Designing a nanobody against a Sphingomonas HIRAN domain

This site asks a binder to handle water-shy and charged groups side by side. Its short strands offer small aliphatic side chains, while the surrounding loops mix glycine and proline with acidic residues and an arginine. Covering such a surface strips water from polar groups, which then need new partners.

The target is a HIRAN domain-containing protein from Sphingomonas: MGCNDFSLPAVGEVYDNEDGTSRQDELRLLVPGDVLALVREPDNPHDRMAVAIFTARGVRVGYLRRDRAVWVGSKIDRGYPINVIVERVKGAHLQGAKLGLVMRVNMDGEEPELDEQPVRRAAA

The starting binder is a 123-residue nanobody: QVQLQESGGGLVQAGDSLRLSCAASGRIFSIRAMGWFRQAPGKEREFVAASDRRTSYADSVKGRFTISRNNAKNTVYLQMNSLKPEDTAVYYCVAIIVEYLDDDGGSGTGLYWGQGTQVTVSS

A model of the two together, with the target as the first chain:
């Protein structure tokens, strides 16, 4: 694993955006290593601490959970060089469930690294 | 402060080629991703191509369009070959950029769009 990298799950992936774009459809286009952006939404009427997740296509796909949004939002405000990539899209196979997003994050300006083994539980 | 500037649009005939450029300028710490969208009159904005760790293309342009980058110049290109009237649109550059926020050494990440460049393909 990358020494300073960590994994971070998204929330809200199941809802559509206000402009009608589908978060679920965008998630179907993502693969591990794709670049993401974390963007504060201080004008969000439901949560002024909200941190949204955007793809390189400019589509919001979700948010950070509130406790993570406060901490990460502080790092954004302090100008940390935060680099984010897709680690994996959960539920991409025959699970019949909605898709979820797991991100890989580095806050030191370095490229996040994906693990050589995708997950500990199923790795050979 | 960070700006994206497209260039290279114009009026061409079907079958012609064009090369679009998009240069990023300002207090840039790093460019994470760059890409292209287009919007035809009366239609929704459509993804065309993106380059981050990999390249990706809309099905409608695969084999005809090629995205490439010159990292030393903070510039992305879109080579458009075998143009068709349906490629007529305003083409927008988009980027995920980490910028310096102030002179205190901090940085921030944002999503940036260019102003667009018109491509018109006549039959």
């Amino acid at each position: 694993m990358g020494c300073n990298d960590f994994s971070l799950p998204a929330v809200g992936e199941v809802y559509d955006n206000e402009d009608g774009t589908s978060r679920q459809d965008e998630l179907r286009l993502l693969v591990p290593g794709d670049v993401l952006a974390l963007v504060r939404e201080p004008d969000n009427p439901h949560d002024r601490m909200a941190v949204a997740i955007f793809t390189a296509r400019g589509v919001r796909v979700g948010y950070l959970r509130r406790d993570r949004a406060v901490w990460v939002g502080s790092k954004i405000d302090r100008g940390y060089p935060i680099n984010v990539i897709v680690e994996r899209v959960k539920g991409a196979h025959l699970q019949g469930a909605k898709l979820g997003l797991v991100m890989r994050v580095n806050m030191d300006g370095e490229e996040p690294e994906l693990d050589e083994q995708p997950v500990r539980r199923a790795a050979a | 402060q960070v700006q994206l500037q497209e260039s290279g649009g114009g009026l061409v005939q079907a079958g012609d080629s064009l090369r679009l450029s998009c240069a990023a300028s300002g207090r840039i710490f790093s460019i994470r991703a760059m890409g292209w969208f287009r919007q035809a009159p009366g239609k929704e904005r459509e993804f065309v191509a993106a380059s981050d760790r990999r390249t990706s293309y809309a099905d409608s342009v695969k084999g005809r369009f090629t995205i490439s980058r010159n990292n030393a110049k903070n510039t992305v290109y879109l080579q458009m070959n075998s143009l068709k009237p349906e490629d007529t649109a305003v083409y927008y550059c988009v980027a995920i950029i980490v910028e310096y926020l102030d002179d205190d050494g901090g940085s921030g990440t944002g999503l940036y769009w260019g102003q667009g460049t018109q491509v018109t393909v006549s039959s």

Residues are numbered sequentially along each chain, without an antibody numbering scheme. Nothing here has been assayed, and every structure and effect on binding is a model's prediction. Each step modifies the best design so far, called the working design, which at the outset has no reliably predicted way of sitting on the target.

The first substitution, R32Q in CDR1, is expected to hurt. Glutamine keeps hydrogen-bonding ability but drops the positive charge. Neither version docks convincingly, so no particular contact can be blamed.

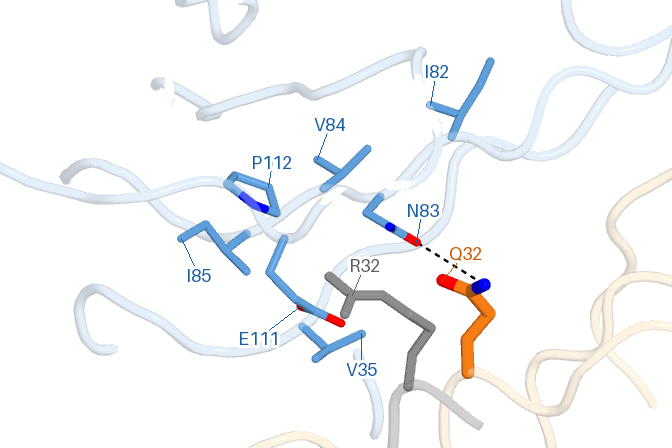
R32Q near target Val35, Asn83 and Glu111, with the old side chain gray, the new one orange and target residues blue, as in all close-ups. Each close-up shows one of several predicted models, with close polar atoms joined by dashes; the description keeps to bonds found in a majority of the models.

Pairing R32I with L101F in CDR3 gives a poorer predicted binder. A branched hydrocarbon replaces the charge and an aromatic ring replaces leucine, but the placement stays uncertain and the two effects cannot be separated.

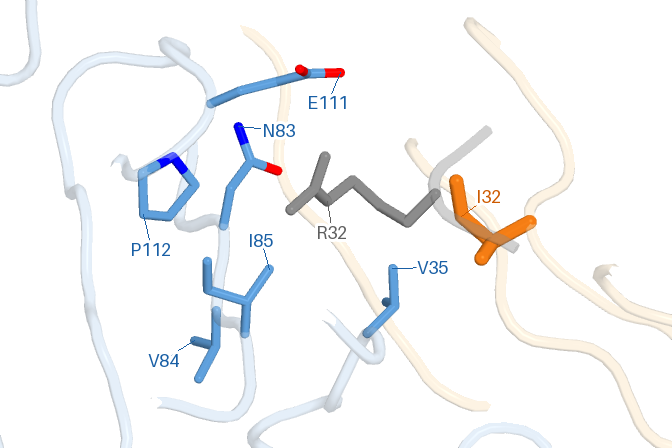
R32I near target Val35, Ile85 and Glu111.

R32N together with R53Y in CDR2 is predicted to be deleterious. This removes two positive charges, possibly a handicap against an acidic target, although there is no dependable complex in which to check.

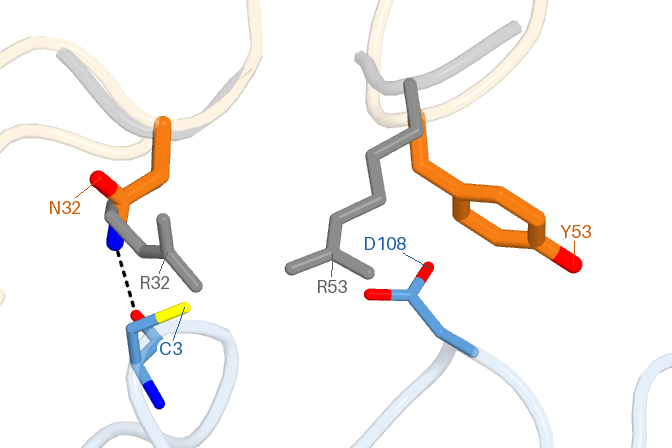
R53Y and R32N near target Cys3 and Asp108, with the old binder laid onto the new pose.

D52E in CDR2 with T109L in CDR3 is expected to hurt. One lengthens an acid and the other trades a hydroxyl for hydrocarbon bulk. The docking remains unresolved, and the starting sequence is still the working design.

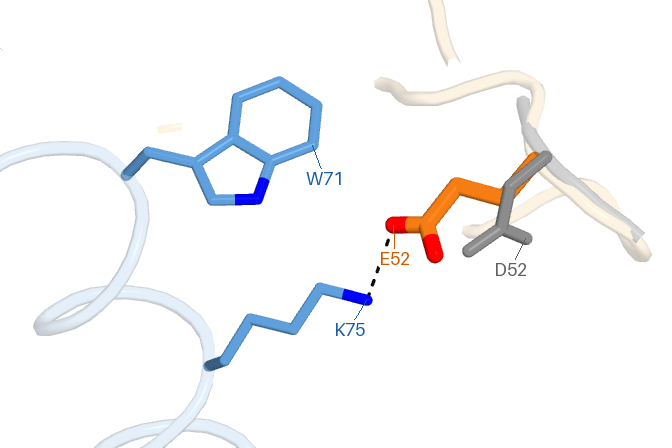
D52E near target Trp71 and Lys75, with the old binder laid onto the new pose.

S107R in CDR3 makes a better predicted binder and is carried forward. The nanobody now takes a definite position, with Arg107 lying against target Pro81 and forming a main-chain hydrogen bond to the backbone of target Gly79. Serine has the same backbone groups, so the gain plausibly comes from the longer side chain resting on the proline ring.

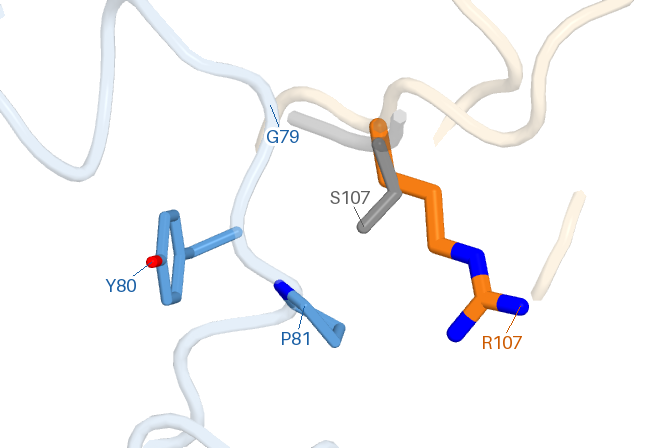
S107R beside target Gly79, Tyr80 and Pro81.

Next come S30R in CDR1 and S56Y in CDR2, which together are predicted to be beneficial. Ser30 has no lasting contact, whereas Arg30 reaches target Glu111. Ser56 only grazes target Arg57, whereas Tyr56 lies against target Asp34, Ala56 and Arg57 and hydrogen-bonds to the aspartate. A ring tipped with a hydroxyl suits this mixed patch.

The nanobody also shifts. Its Arg107 gains a salt bridge to target Glu110, and its Thr109 meets target Pro81 and hydrogen-bonds to Asn83. In exchange, binder Ala33 leaves target Val35, and binder Arg53 leaves target Ile85 and Glu111. Both substitutions join the working design, with the credit shared.

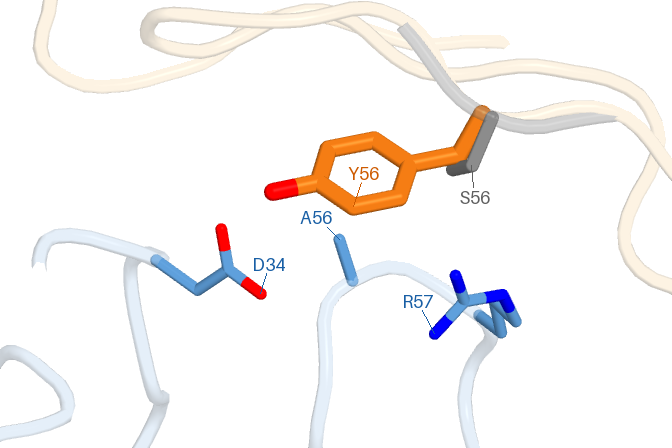
S56Y against target Asp34, Ala56 and Arg57, with the old binder laid onto the new pose.

Combining I96Q and V98Y in CDR3 yields a much poorer predicted binder. Ile96 lightly touches target Val35 and Ala37, and Val98 brushes target Asn83 and Gly109. With the replacements, the docking becomes unreliable. An amide may be misplaced beside those nonpolar residues, or the tyrosine may be too large.

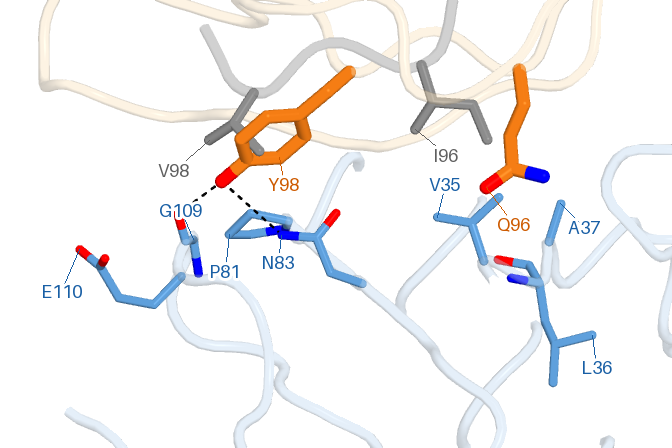
I96Q and V98Y near target Val35, Ala37, Asn83 and Gly109.

G108A with T109L, both in CDR3, is expected to hurt badly. Binder Gly108 skims target Gly79 and Pro81, while Thr109 rests on Pro81 and hydrogen-bonds to target Asn83. Leucine has no hydroxyl to offer and alanine restricts the backbone, so either might explain why the variant has no settled position.

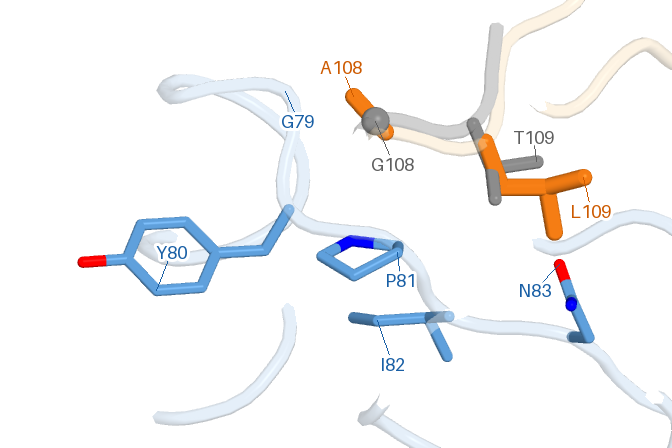
T109L and G108A near target Gly79, Pro81 and Asn83, with the variant laid onto the earlier design's pose.

R32K in CDR1 is predicted to be strongly deleterious. In the working design, Arg32 lies across target Val35, Asn83 and Glu111, forms a salt bridge with that glutamate and hydrogen-bonds to the backbone of target Val84. Lysine keeps the charge, yet no trustworthy complex remains. The likely reason is that arginine's broad, flat guanidinium can serve a carboxylate and a backbone carbonyl at once, which a compact amine does less readily.

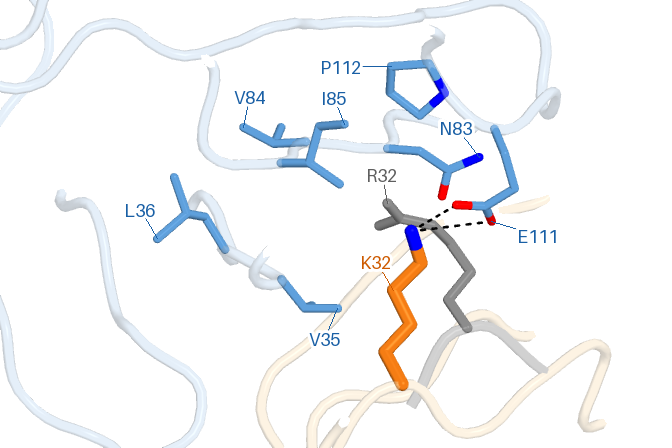
R32K among target Val35, Asn83, Val84 and Glu111.

F29Y in CDR1 with R107K in CDR3 is expected to help, and both enter the working design. Phe29 only brushes target Gly109, while Tyr29, with its added hydroxyl, lies against target Glu110 and hydrogen-bonds to it. Lys107 gives up the arginine's salt bridge to Glu110 and its hydrogen bond to the Gly109 backbone, and rests on target Pro81 and Gly109. The glutamate thus changes partners, from CDR3 to CDR1.

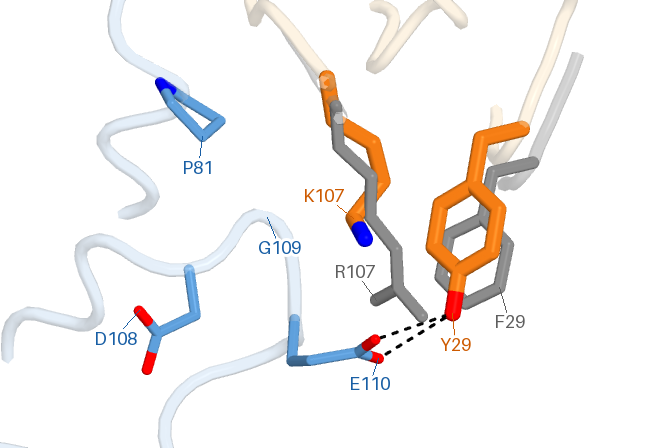
R107K and F29Y beside target Pro81, Gly109 and Glu110.

The reversion K107R alone gives a far poorer predicted binder. Arginine keeps the contact with target Pro81 and makes the backbone hydrogen bond to Gly79, but loses the packing on Gly109 without recovering the salt bridge. With Tyr29 present, lysine is therefore preferred, perhaps because its slimmer tip fits better, though the contacts hardly explain so large a difference.

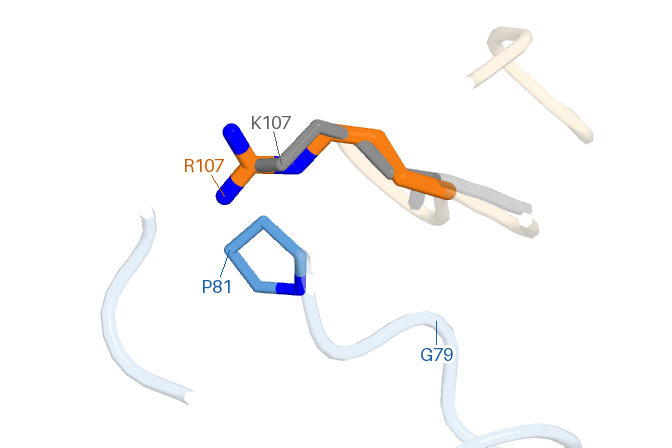
K107R beside target Gly79 and Pro81, with the old binder laid onto the new pose.

Y56R in CDR2 with G108R in CDR3 is predicted to be highly deleterious. Arg56 forms a salt bridge with target Asp34, but sacrifices the ring's packing and brings a positive charge close to target Arg57. Binder Arg108 leans on target Ile76, where glycine only skimmed Gly79 through Pro81. Contacts appear elsewhere, including a salt bridge from binder Arg45 to target Asp19, but Tyr29 and Arg30 lose their hold on the target's glutamates. That loss and the charge repulsion may outweigh the new ion pairs.

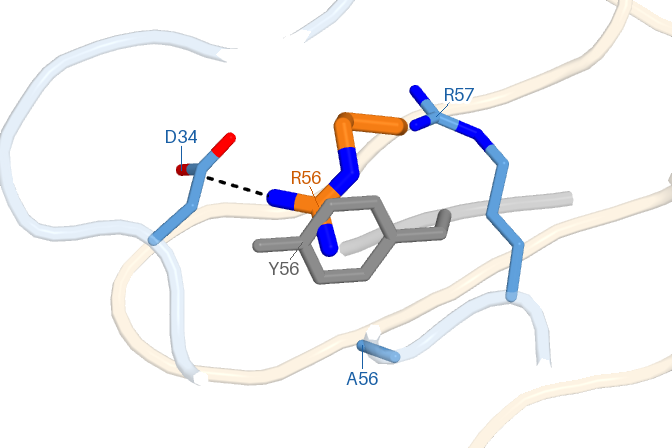
Y56R beside target Asp34, Ala56 and Arg57.

In CDR3, K107R plus G108A is expected to hurt considerably. Arg107 again exchanges packing on target Gly109 for the Gly79 backbone bond, and Ala108 touches the target as faintly as glycine does. Binder Arg53 picks up target Gly33, while Tyr29 parts from target Glu110. Since K107R alone carries a large penalty, the alanine's share is unclear.

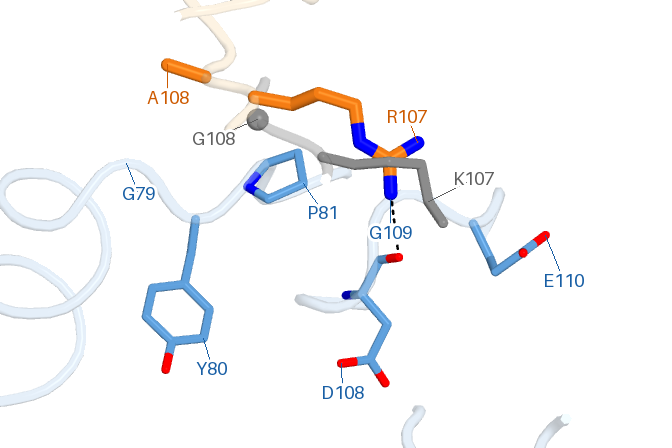
K107R and G108A near target Gly79, Pro81, Gly109 and Glu110.

R32K combined with I97G in CDR3 makes a much poorer predicted binder. The docking is no longer dependable, and Arg32's links to target Val84 and Glu111 go with it. Ile97 has no persistent target contact, and the earlier result with R32K suggests that lysine could account for the outcome by itself.

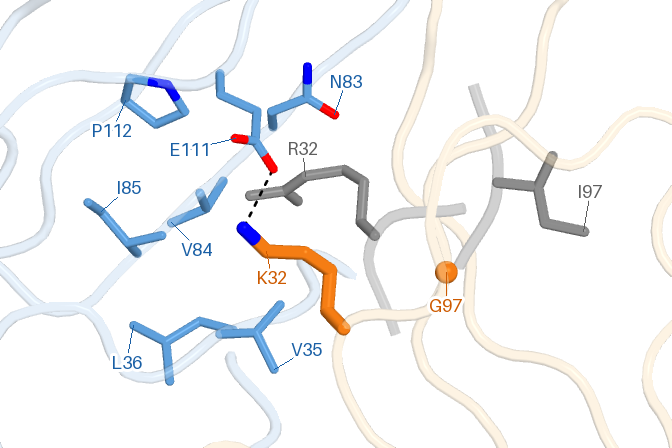
R32K and I97G, shown with target Val35, Val84 and Glu111.

I97G with L111F, both in CDR3, is predicted to be strongly deleterious. Binder Leu111 only grazes target Val39, whereas Phe111 packs against target Val39, Phe54 and Gly58, and Gly97 comes just within reach of target Ala37 and Val39. However, the nanobody moves, pulling Tyr29 off target Glu110 and Arg30 off target Glu111. The extra nonpolar contact apparently fails to repay that loss, and the glycine may also loosen the loop.

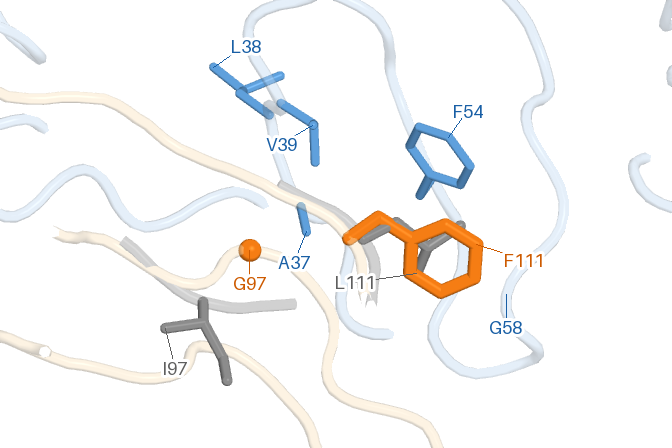
L111F and I97G near target Ala37, Val39, Phe54 and Gly58, with the old binder laid onto the new pose.

V98E in CDR3 is expected to hurt a great deal. Valine makes only glancing contact with target Asn83 and Gly109, but with glutamate the binder has no convincing placement. Target Gly109 lies in an acidic stretch, so repulsion or the cost of burying a carboxylate is a reasonable explanation.

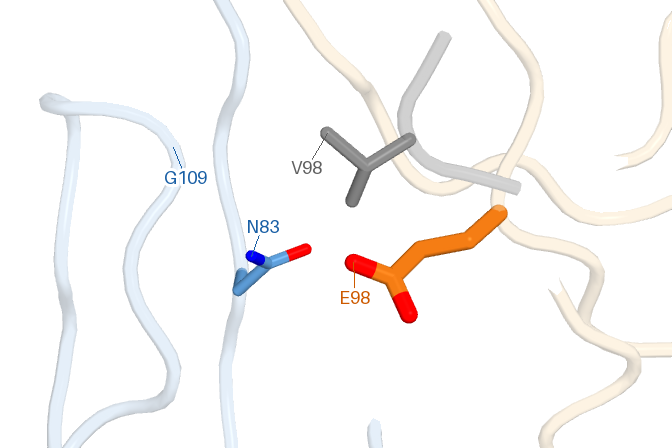
V98E beside target Asn83 and Gly109.

The best design overall carries F29Y, S30R, S56Y and S107K. It is a far better predicted binder than the start, with a confidently modelled interface.

Its sequence is: QVQLQESGGGLVQAGDSLRLSCAASGRIYRIRAMGWFRQAPGKEREFVAASDRRTYYADSVKGRFTISRNNAKNTVYLQMNSLKPEDTAVYYCVAIIVEYLDDDGGKGTGLYWGQGTQVTVSS

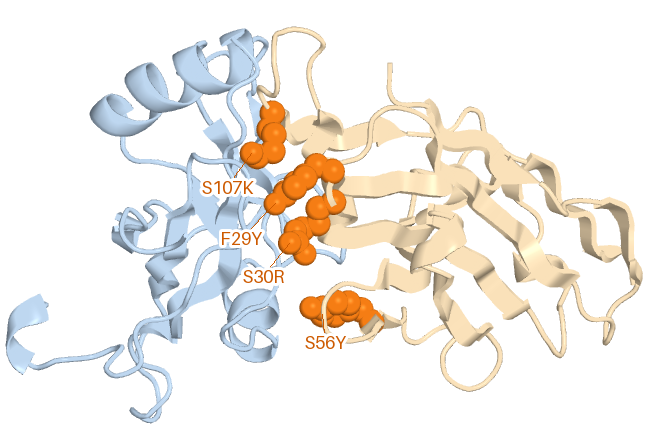
The whole final complex, with the target pale blue, the binder pale orange and side chains that differ from the start as orange spheres.

The predictions favor a binder that meets the target's acidic loop with hydrogen-bond donors and positive charge. Arg32 has the clearest support, tying together target Val35, Asn83, Val84 and Glu111, and lysine does not replace it. Tyr29 and Arg30 engage target Glu110 and Glu111, although neither is shown to help alone. In CDR3, the favored arrangement has Lys107 over target Pro81 and Gly109, a small hydroxyl-bearing Thr109 at target Asn83, and aliphatic Ile96 on target Ala37.

Around target Asp34 and Arg57, the predictions favor the neutral ring and hydroxyl of Tyr56. Binder Arg54 already pairs with Asp34, binder Asp52 hydrogen-bonds to the target's Val35 backbone, and framework Phe37 and Phe47 cover target Arg57. The changes to avoid are an acid at binder position 98, arginine at 107 alongside Tyr29, and combinations that win new contacts by drawing CDR1 away from the target's glutamates.